# Nanobody variants against an EthD domain-containing protein from Hypocreales

Target sequence: MSYVVTVLYPHREGATFDHKYYLDKHMPLVDRHWKPAGLQKWEIVDFDFSADGKAPQFSVAAVLTWKDEESSKAALAGPGGAEIVGDIVKFSSEQPIIIAGRLAATG

Starting nanobody, numbered sequentially along the chain: QVQLVETGGGLVQAGGSLRLSCAASGNIFSLIVMGWYRQAPGKQRELVAAITSGGGPVYADSVQGRFTISRDNAKNAVYLQMNSLTPEDTAVYFCNAYIARSFPLIILKAYWGQGTQVTVSS

This is the structural model for those sequences.
């Protein structure tokens, strides 16, 4: 059963996010380590606004679809995990919140 | 509440050694990635070393071969053995961890320690 890991970068005053580094350097690093380990796809969302008209709580999300829960947990705990997490300071002033769950439905 | 506490910083002469320790306490279900970062005056915070719960360490190029990261999963602790120190290693060192708090909420968040000063005199 597919397992979805969502990486949410907080938005706050003064926060920075280097989109060019992220797409040019960080995501290729993710591909190198995690595609072979069971990552099936990733999707990047740049949030524009929240429904209440205020600045969004998060600026960027990475939505990572894994073949199963076991693969996602093994990959994060494996050697690629430290390298990928350690790379975050190069593009984001903010450390992300990571939430995960099974893919319950699609339409 | 989760807290990270660093110890082991201080003043040391070039060529010397220090061992940094960081212990996480509080409501911890799982500790996934722990690491050491440093920030020198006027510089951005940089990764020094990180290690996963499965024991896969990574090191910055500048410290490879001189520093060793290790962790004690039973104590929720991470250590940094720093050998052959040079003045370029002078910085505030921060412990970082991605921690899932108590079940059933599986939300991984990053936590930072307050930092410990390491000063390497020439």
């Amino acid at each position: 059963m597919s397992y979805v890991v969502t990486v949410l970068y907080p938005h706050r005053e003064g926060a920075t996010f280097d989109h060019k580094y992220y797409l040019d350097k960080h995501m290729p690093l993710v591909d190198r380590h995690w595609k072979p380990a069971g990552l099936q796809k990733w999707e990047i969302v740049d949030f524009d606004f929240s429904a209440d008209g205020k600045a969004p709580q998060f600026s960027v999300a990475a939505v990572l679809t894994w073949k199963d829960e076991e693969s996602s947990k093994a990959a994060l705990a494996g050697p690629g995990g430290a390298e990928i997490v350690g790379d975050i300071v190069k593009f984001s002033s903010e450390q992300p919140i990571i939430i995960a769950g099974r893919l319950a439905a699609t339409g | 509440q989760v807290q990270l506490v660093e110890t082991g910083g201080g003043l040391v002469q070039a060529g010397g050694s220090l061992r940094l320790s960081c212990a996480a306490s509080g409501n911890i279900f799982s500790l996934i990635v722990m690491g050491w970062y440093r920030q020198a005056p006027g510089k951005q915070r940089e990764l020094v070393a990180a290690i996963t719960s499965g024991g896969g360490p990574v090191y910055a190029d500048s410290v490879q071969g001189r520093f060793t990261i290790s962790r004690d999963n039973a104590k929720n602790a991470v250590y940094l053995q720093m050998n052959s120190l040079t003045p370029e290693d002078t910085a505030v060192y921060f412990c970082n961890a991605y921690i899932a708090r108590s079940f059933p909420l599986i939300i991984l968040k990053a936590y930072w320690g307050q930092g410990t000063q390491v000063t390497v005199s020439s």

All structures and binding changes here are computed, not measured, and reflect how a prediction model rates each variant's interface.

1. The first change is I107L in CDR3, where the isoleucine rests against I99 on a target strand. The variant is predicted to bind much more weakly than the start, which remains the working design. L107 only grazes target I98 and I99, and binder Y98 loses target P96. Leucine is just as hydrophobic but branches farther from the backbone, so shape probably matters here.

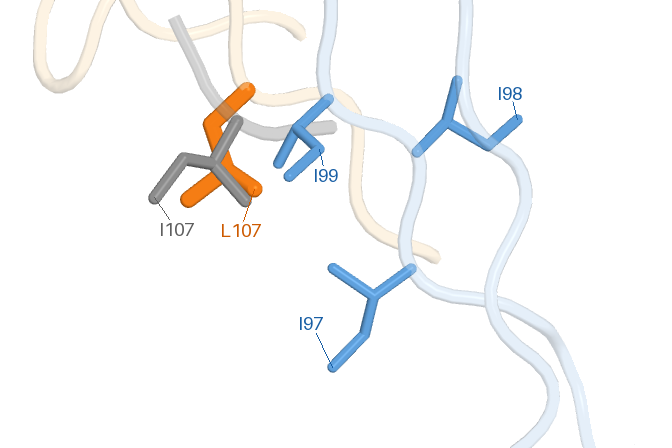
I107L beside target I97, I98 and I99, with the old side chain gray, the new one orange and target residues blue. Here and below, any dashes link polar atoms that lie close in one sampled model; the text goes by what most predictions agree on, which may be fewer bonds.

2. K109G/A110I alters CDR3 residues that lie against target I97 and Q95, respectively. Predicted binding is far weaker, and the model cannot place the nanobody reliably. Glycine removes the lysine's hydrocarbon stem from I97, while isoleucine may crowd Q95. Either could be responsible.

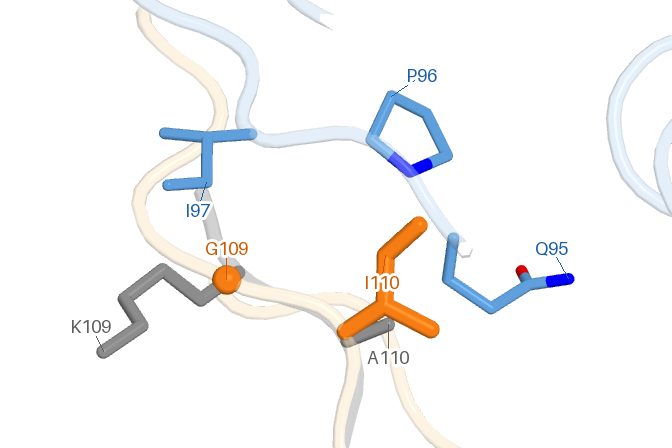
K109G/A110I overlaid on the earlier pose, near target Q95, P96 and I97.

3. N96T/I107V/L108D is also confined to CDR3. N96 brushes target Q95, I107 contacts target I99, and L108 sits against target I98, with a hydrogen bond between their backbones. This variant is expected to bind much more weakly, and its placement is uncertain. Aspartate against a hydrophobic strand is a plausible cost, since burying a charge is unfavorable, but it is not tested alone.

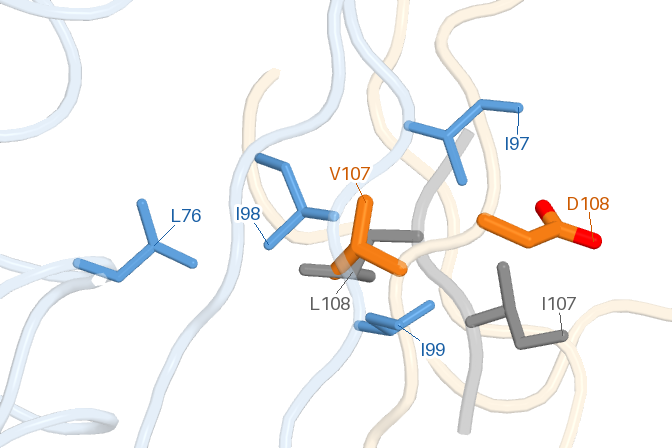
I107V and L108D overlaid on the earlier pose, with target L76 and I97 to I99.

4. G56K/N96G/L108M combines a change in CDR2, where G56 skims target P79 and A82, with changes to the residues beside target Q95 and I98. The prediction is for much weaker binding. No dependable complex emerges, so contacts cannot tell us which change does the damage.

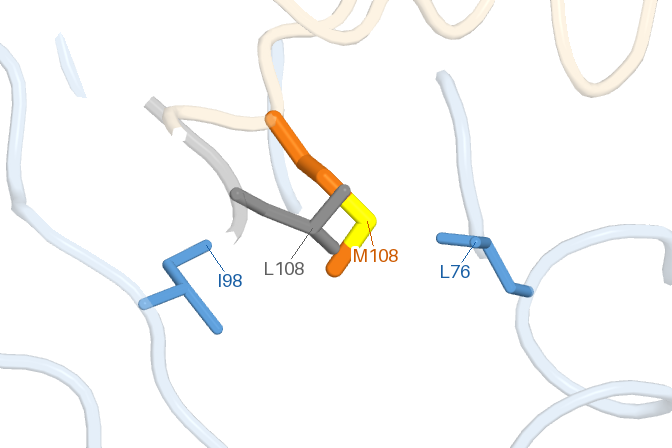
L108M with target L76 and I98.

5. I107L/L108N replaces the CDR3 pair that meets target I99 and I98. It is predicted to bind more weakly than the working design. L107 takes over the contact and backbone hydrogen bond with target I98, leaving N108 only loosely near target P96 to I98. Binder Y98 loses its packing against target Q95 and P96, though binder I32 gains target A77. The loop seems to slip by a residue, perhaps because leucine suits that hydrophobic spot better than asparagine.

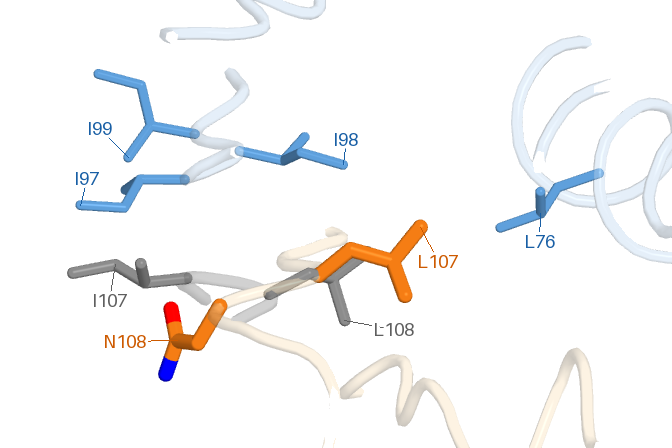
I107L/L108N beside target L76, I97, I98 and I99.

6. V33S changes a CDR1 valine that leans on V85 in a target helix. On its own, this makes the modelled binding much weaker and leaves the binding mode unresolved. Serine is smaller and polar, so it probably fails to cover the nonpolar surface of V85.

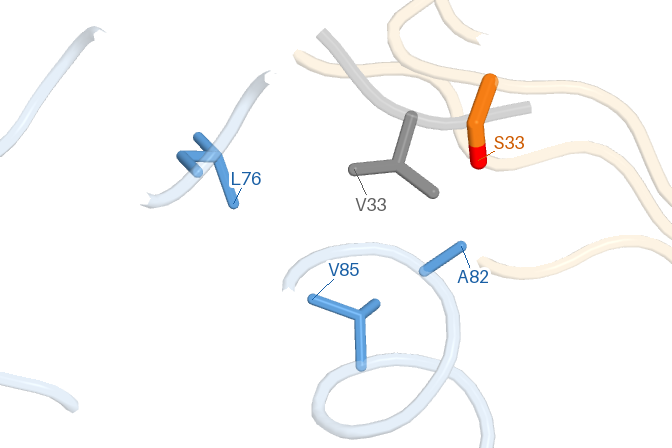
V33S near target L76, A82 and V85.

7. A50M/G56P is in CDR2, where A50 contacts target A82 and G56 lies lightly against target P79 and A82. The pair is predicted to bind more weakly. M50 keeps A82 and P56 settles against P79, but binder Y98 loses target I98. Added bulk or a stiffer loop may shift the nanobody enough to disturb CDR3.

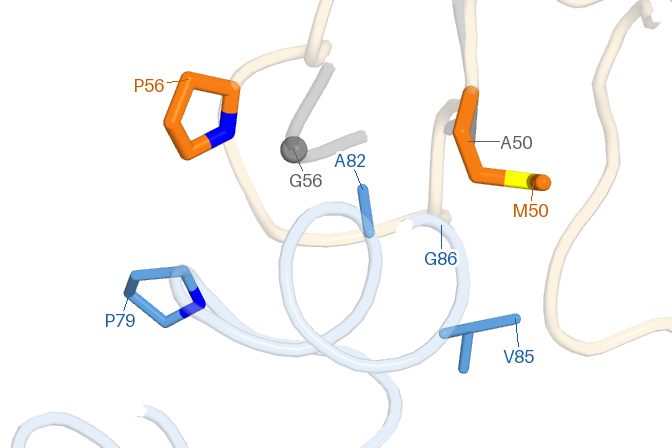
A50M/G56P with target P79, A82, V85 and G86.

8. G56D gives a short acidic side chain to the glycine beside target P79 and A82. Much weaker binding is predicted, with no trustworthy placement. There are no contacts to explain this, and it shows only that aspartate fares poorly with the present neighbors.

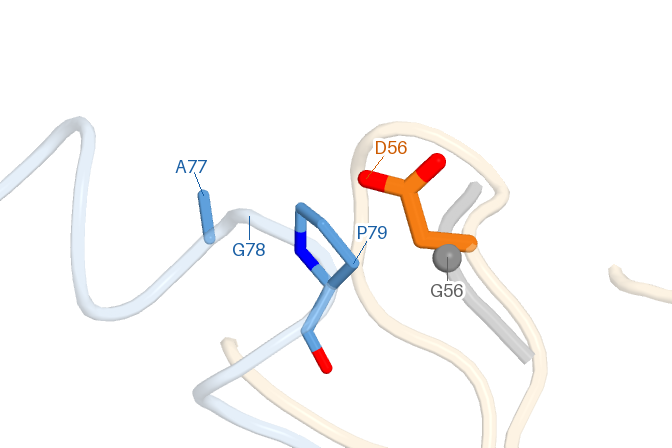
G56D overlaid on the earlier pose, near target A77, G78 and P79.

9. V33A/V58S/L108V shrinks a side chain in each CDR. V33 covers target V85, V58 covers target A82 and E83, and L108 covers target I98. The variant is expected to bind far more weakly, and the model settles on no clear arrangement. Lost nonpolar contact is a likely reason, and at position 33 that would agree with V33S.

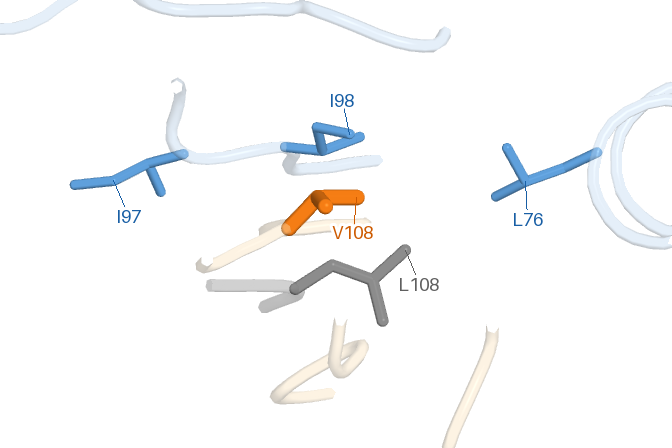
L108V overlaid on the earlier pose, with target L76, I97 and I98.

10. V58L/N96F/A110H enlarges the residue over target A82 and E83, along with both CDR3 residues next to target Q95. Computed binding falls sharply and the docking is unreliable. Rings at both 96 and 110 may overfill the space around Q95, though V58L could contribute.

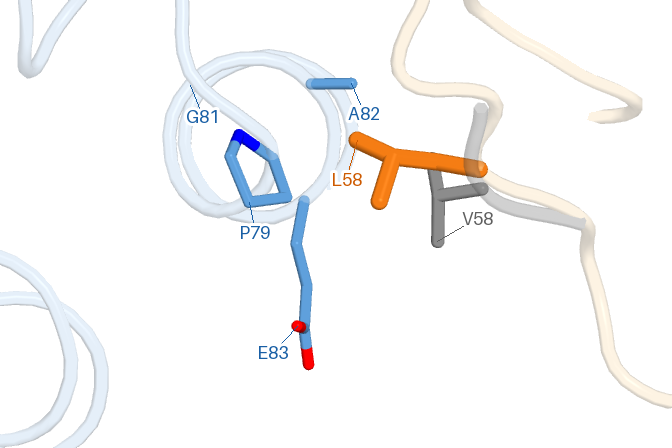
V58L overlaid on the earlier pose, near target P79, G81, A82 and E83.

11. G54R/G56E/V58M puts long side chains along CDR2. G54 makes a backbone hydrogen bond with target A77, G56 is near target P79, and V58 meets target A82 and E83. The model predicts much weaker binding and gives no convincing complex. This loop runs close to the target backbone and may lack room for so much bulk.

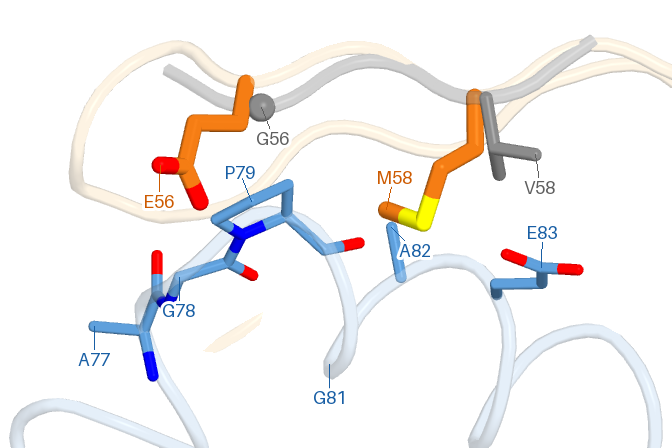
G56E and V58M overlaid on the earlier pose, with target A77 to P79 and G81 to E83.

12. L108M now comes alone, replacing the leucine that contacts target I98 and hydrogen bonds to its backbone. It is predicted to bind more tightly and becomes the working design. M108 keeps the hydrogen bond and reaches target L76, while binder I32 gains target A77. The longer, flexible side chain probably bridges from strand to helix better. In hindsight, variant 4 more likely suffers from G56K, N96G or the combination.

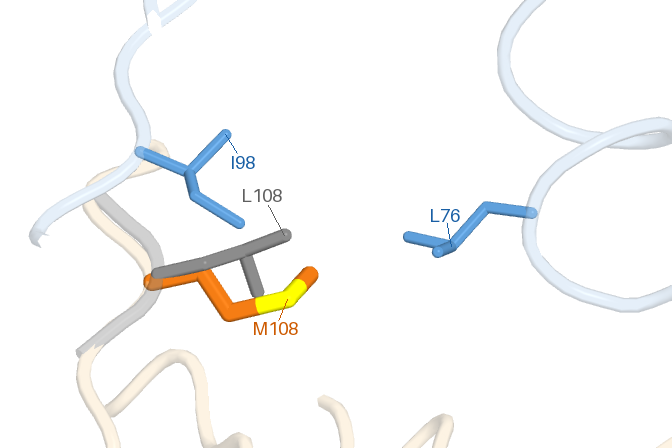
L108M between target L76 and I98.

13. V58Y/Y98V swaps residue types between CDR2 and CDR3. V58 lies on target A82 and E83, while Y98 spans target V85, Q95, P96 and I98 and hydrogen bonds to Q95. Against the new working design, predicted binding is far weaker, with no reliable placement. Valine can offer neither the ring's reach nor its hydroxyl, and tyrosine may also be too large at 58.

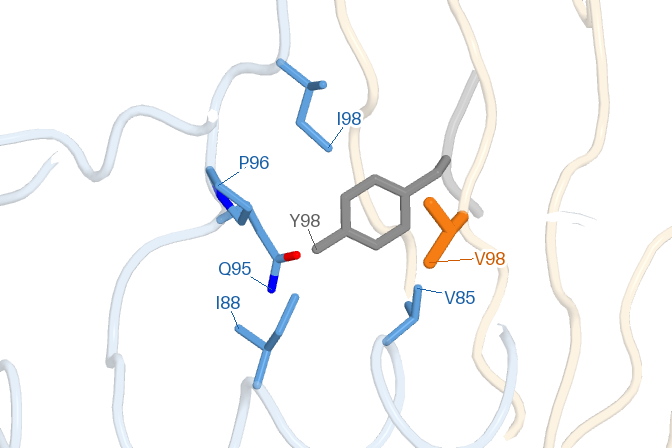
Y98V with target V85, I88, Q95, P96 and I98.

14. P57T/A110G changes a CDR2 proline with no lasting target contact and the CDR3 alanine against target Q95. Tighter binding is predicted, and both changes join the working design. T57 just brushes target A82, and G110 skims target Q95 and P96. Binder N96 now hydrogen bonds to Q95 and framework W112 gains target V89, although binder I32 loses target A77. Removing the methyl may let neighbors close in, or losing proline may relax CDR2; the effects are not separated.

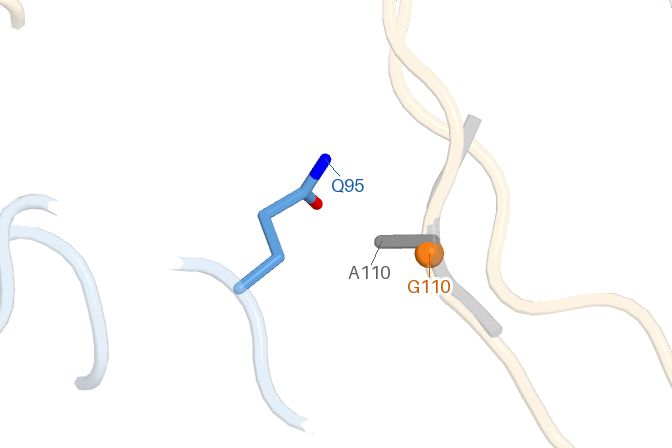
A110G next to target Q95.

15. V58N puts a polar amide in place of the valine on target A82 and E83. This variant is predicted to bind more weakly and is set aside. N58 touches the same residues, so the contacts do not explain the drop.

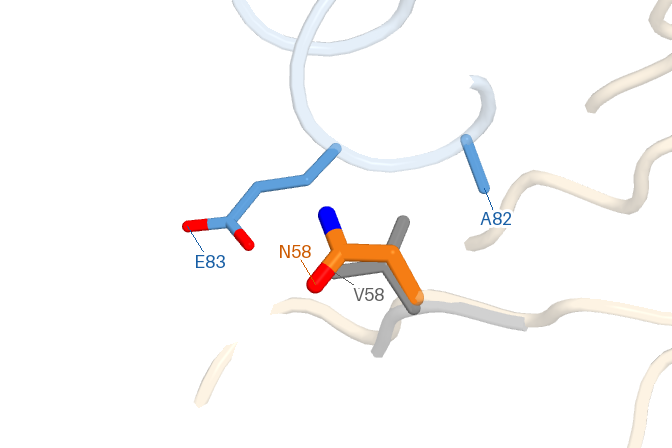
V58N against target A82 and E83.

16. T52Y replaces a CDR2 threonine that nestles among target A77, G81 and A82 and hydrogen bonds to the A77 backbone. Expected binding is much weaker, and the model loses track of where the nanobody sits. A tyrosine ring is probably too big for this shallow niche and would carry the hydroxyl away from its partner.

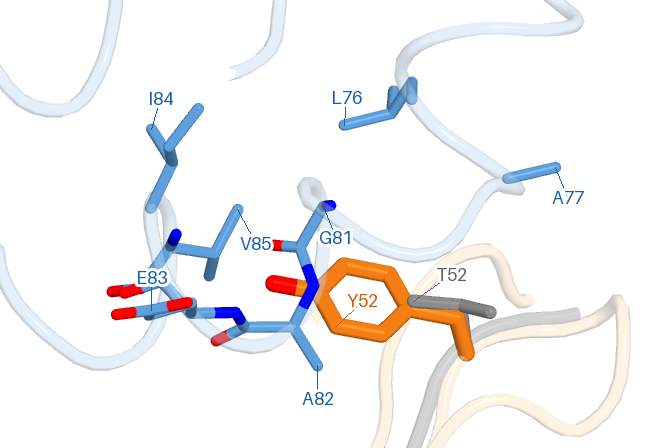
T52Y overlaid on the earlier pose, near target L76, A77 and G81 to V85.

17. V33L/A50D/Y98K alters the residue on target V85, the one on target A82, and the tyrosine that contacts target V85 and P96 and hydrogen bonds to Q95. It is predicted to bind much more weakly, without a credible complex. Placing charges against largely nonpolar surface is a likely cost, though no single change can be blamed.

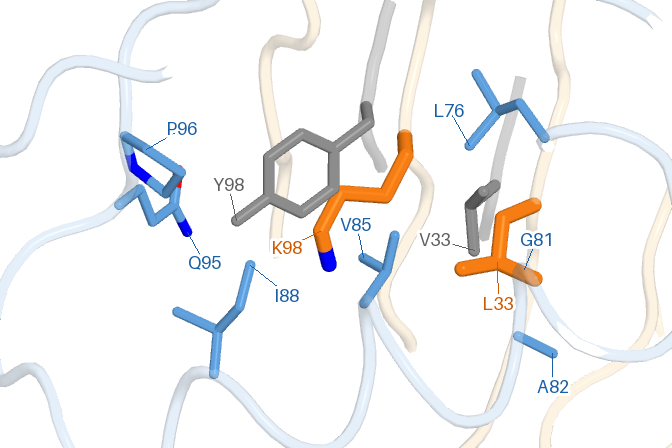
V33L and Y98K with target L76, G81, A82, V85, I88, Q95 and P96.

18. I32E/G56D/V58N changes the CDR1 residue on target L76, the glycine grazing target A82, and the valine on target A82 and E83. The combination is predicted to bind more tightly and is kept. D56 lies against target G78 and P79 and hydrogen bonds to the backbone of G80 and A82. E32 and N58 retain their predecessors' contacts, and binder V33 gains target L76. Aspartate suits the start of a helix, where backbone NH groups are exposed. Yet G56D and V58N each lower predicted binding alone, so the gain apparently depends on context, perhaps the neighboring T57 or the changes acting together.

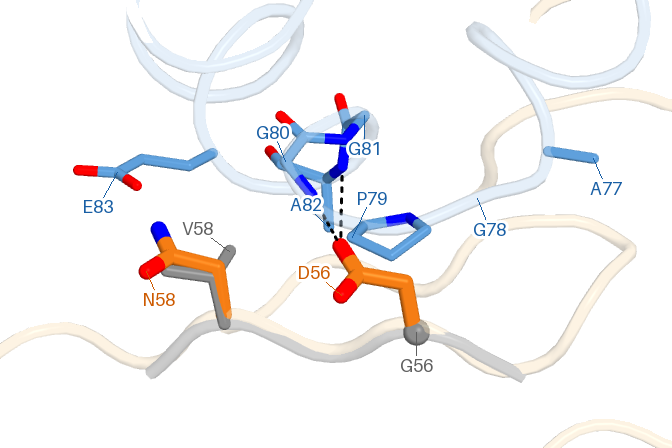
G56D and V58N beside target A77 through E83.

The best design carries I32E/G56D/P57T/V58N/L108M/A110G. It has a confidently modelled interface and is predicted to bind much more tightly than the start.

Final sequence: QVQLVETGGGLVQAGGSLRLSCAASGNIFSLEVMGWYRQAPGKQRELVAAITSGGDTNYADSVQGRFTISRDNAKNAVYLQMNSLTPEDTAVYFCNAYIARSFPLIIMKGYWGQGTQVTVSS

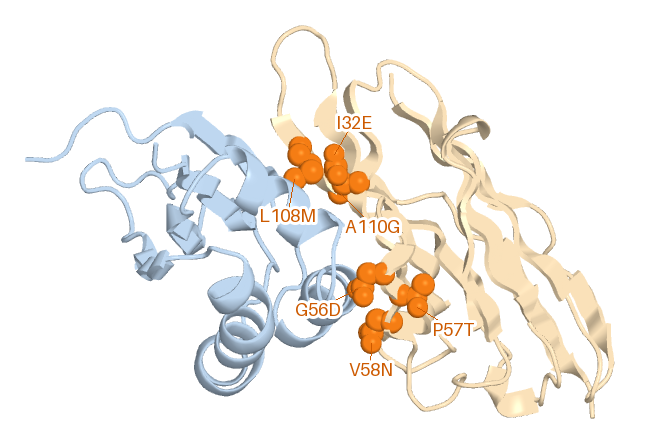
The final complex, with the target pale blue, the nanobody pale orange and side chains that differ from the start as orange spheres.

For this target, the predictions favor a binder that covers both the helical surface from L76 to V89 and the stretch from Q95 to I99. On the helical side, that means binder V33 against target L76 and V85, compact A50, T52 and G54 around target A77 and A82, and framework Y37, L47 and W112 near target G86 and V89. Binder D56 can engage the target backbone at G80 and A82, but is favored only in the design that also has E32, T57 and N58.

Along the other stretch, the predictions favor binder Y98 and N96 hydrogen bonding to target Q95, isoleucine at 107 against target I99, and a flexible hydrophobic methionine at 108, with its backbone bonded to target I98. Binder K109 covers target I97, and 110 is best kept small.

The clearest things to avoid are serine at 33, tyrosine at 52 and leucine at 107. Replacing Y98, making 108 polar and adding bulk around target Q95 also look unfavorable, though that evidence comes only from combined changes.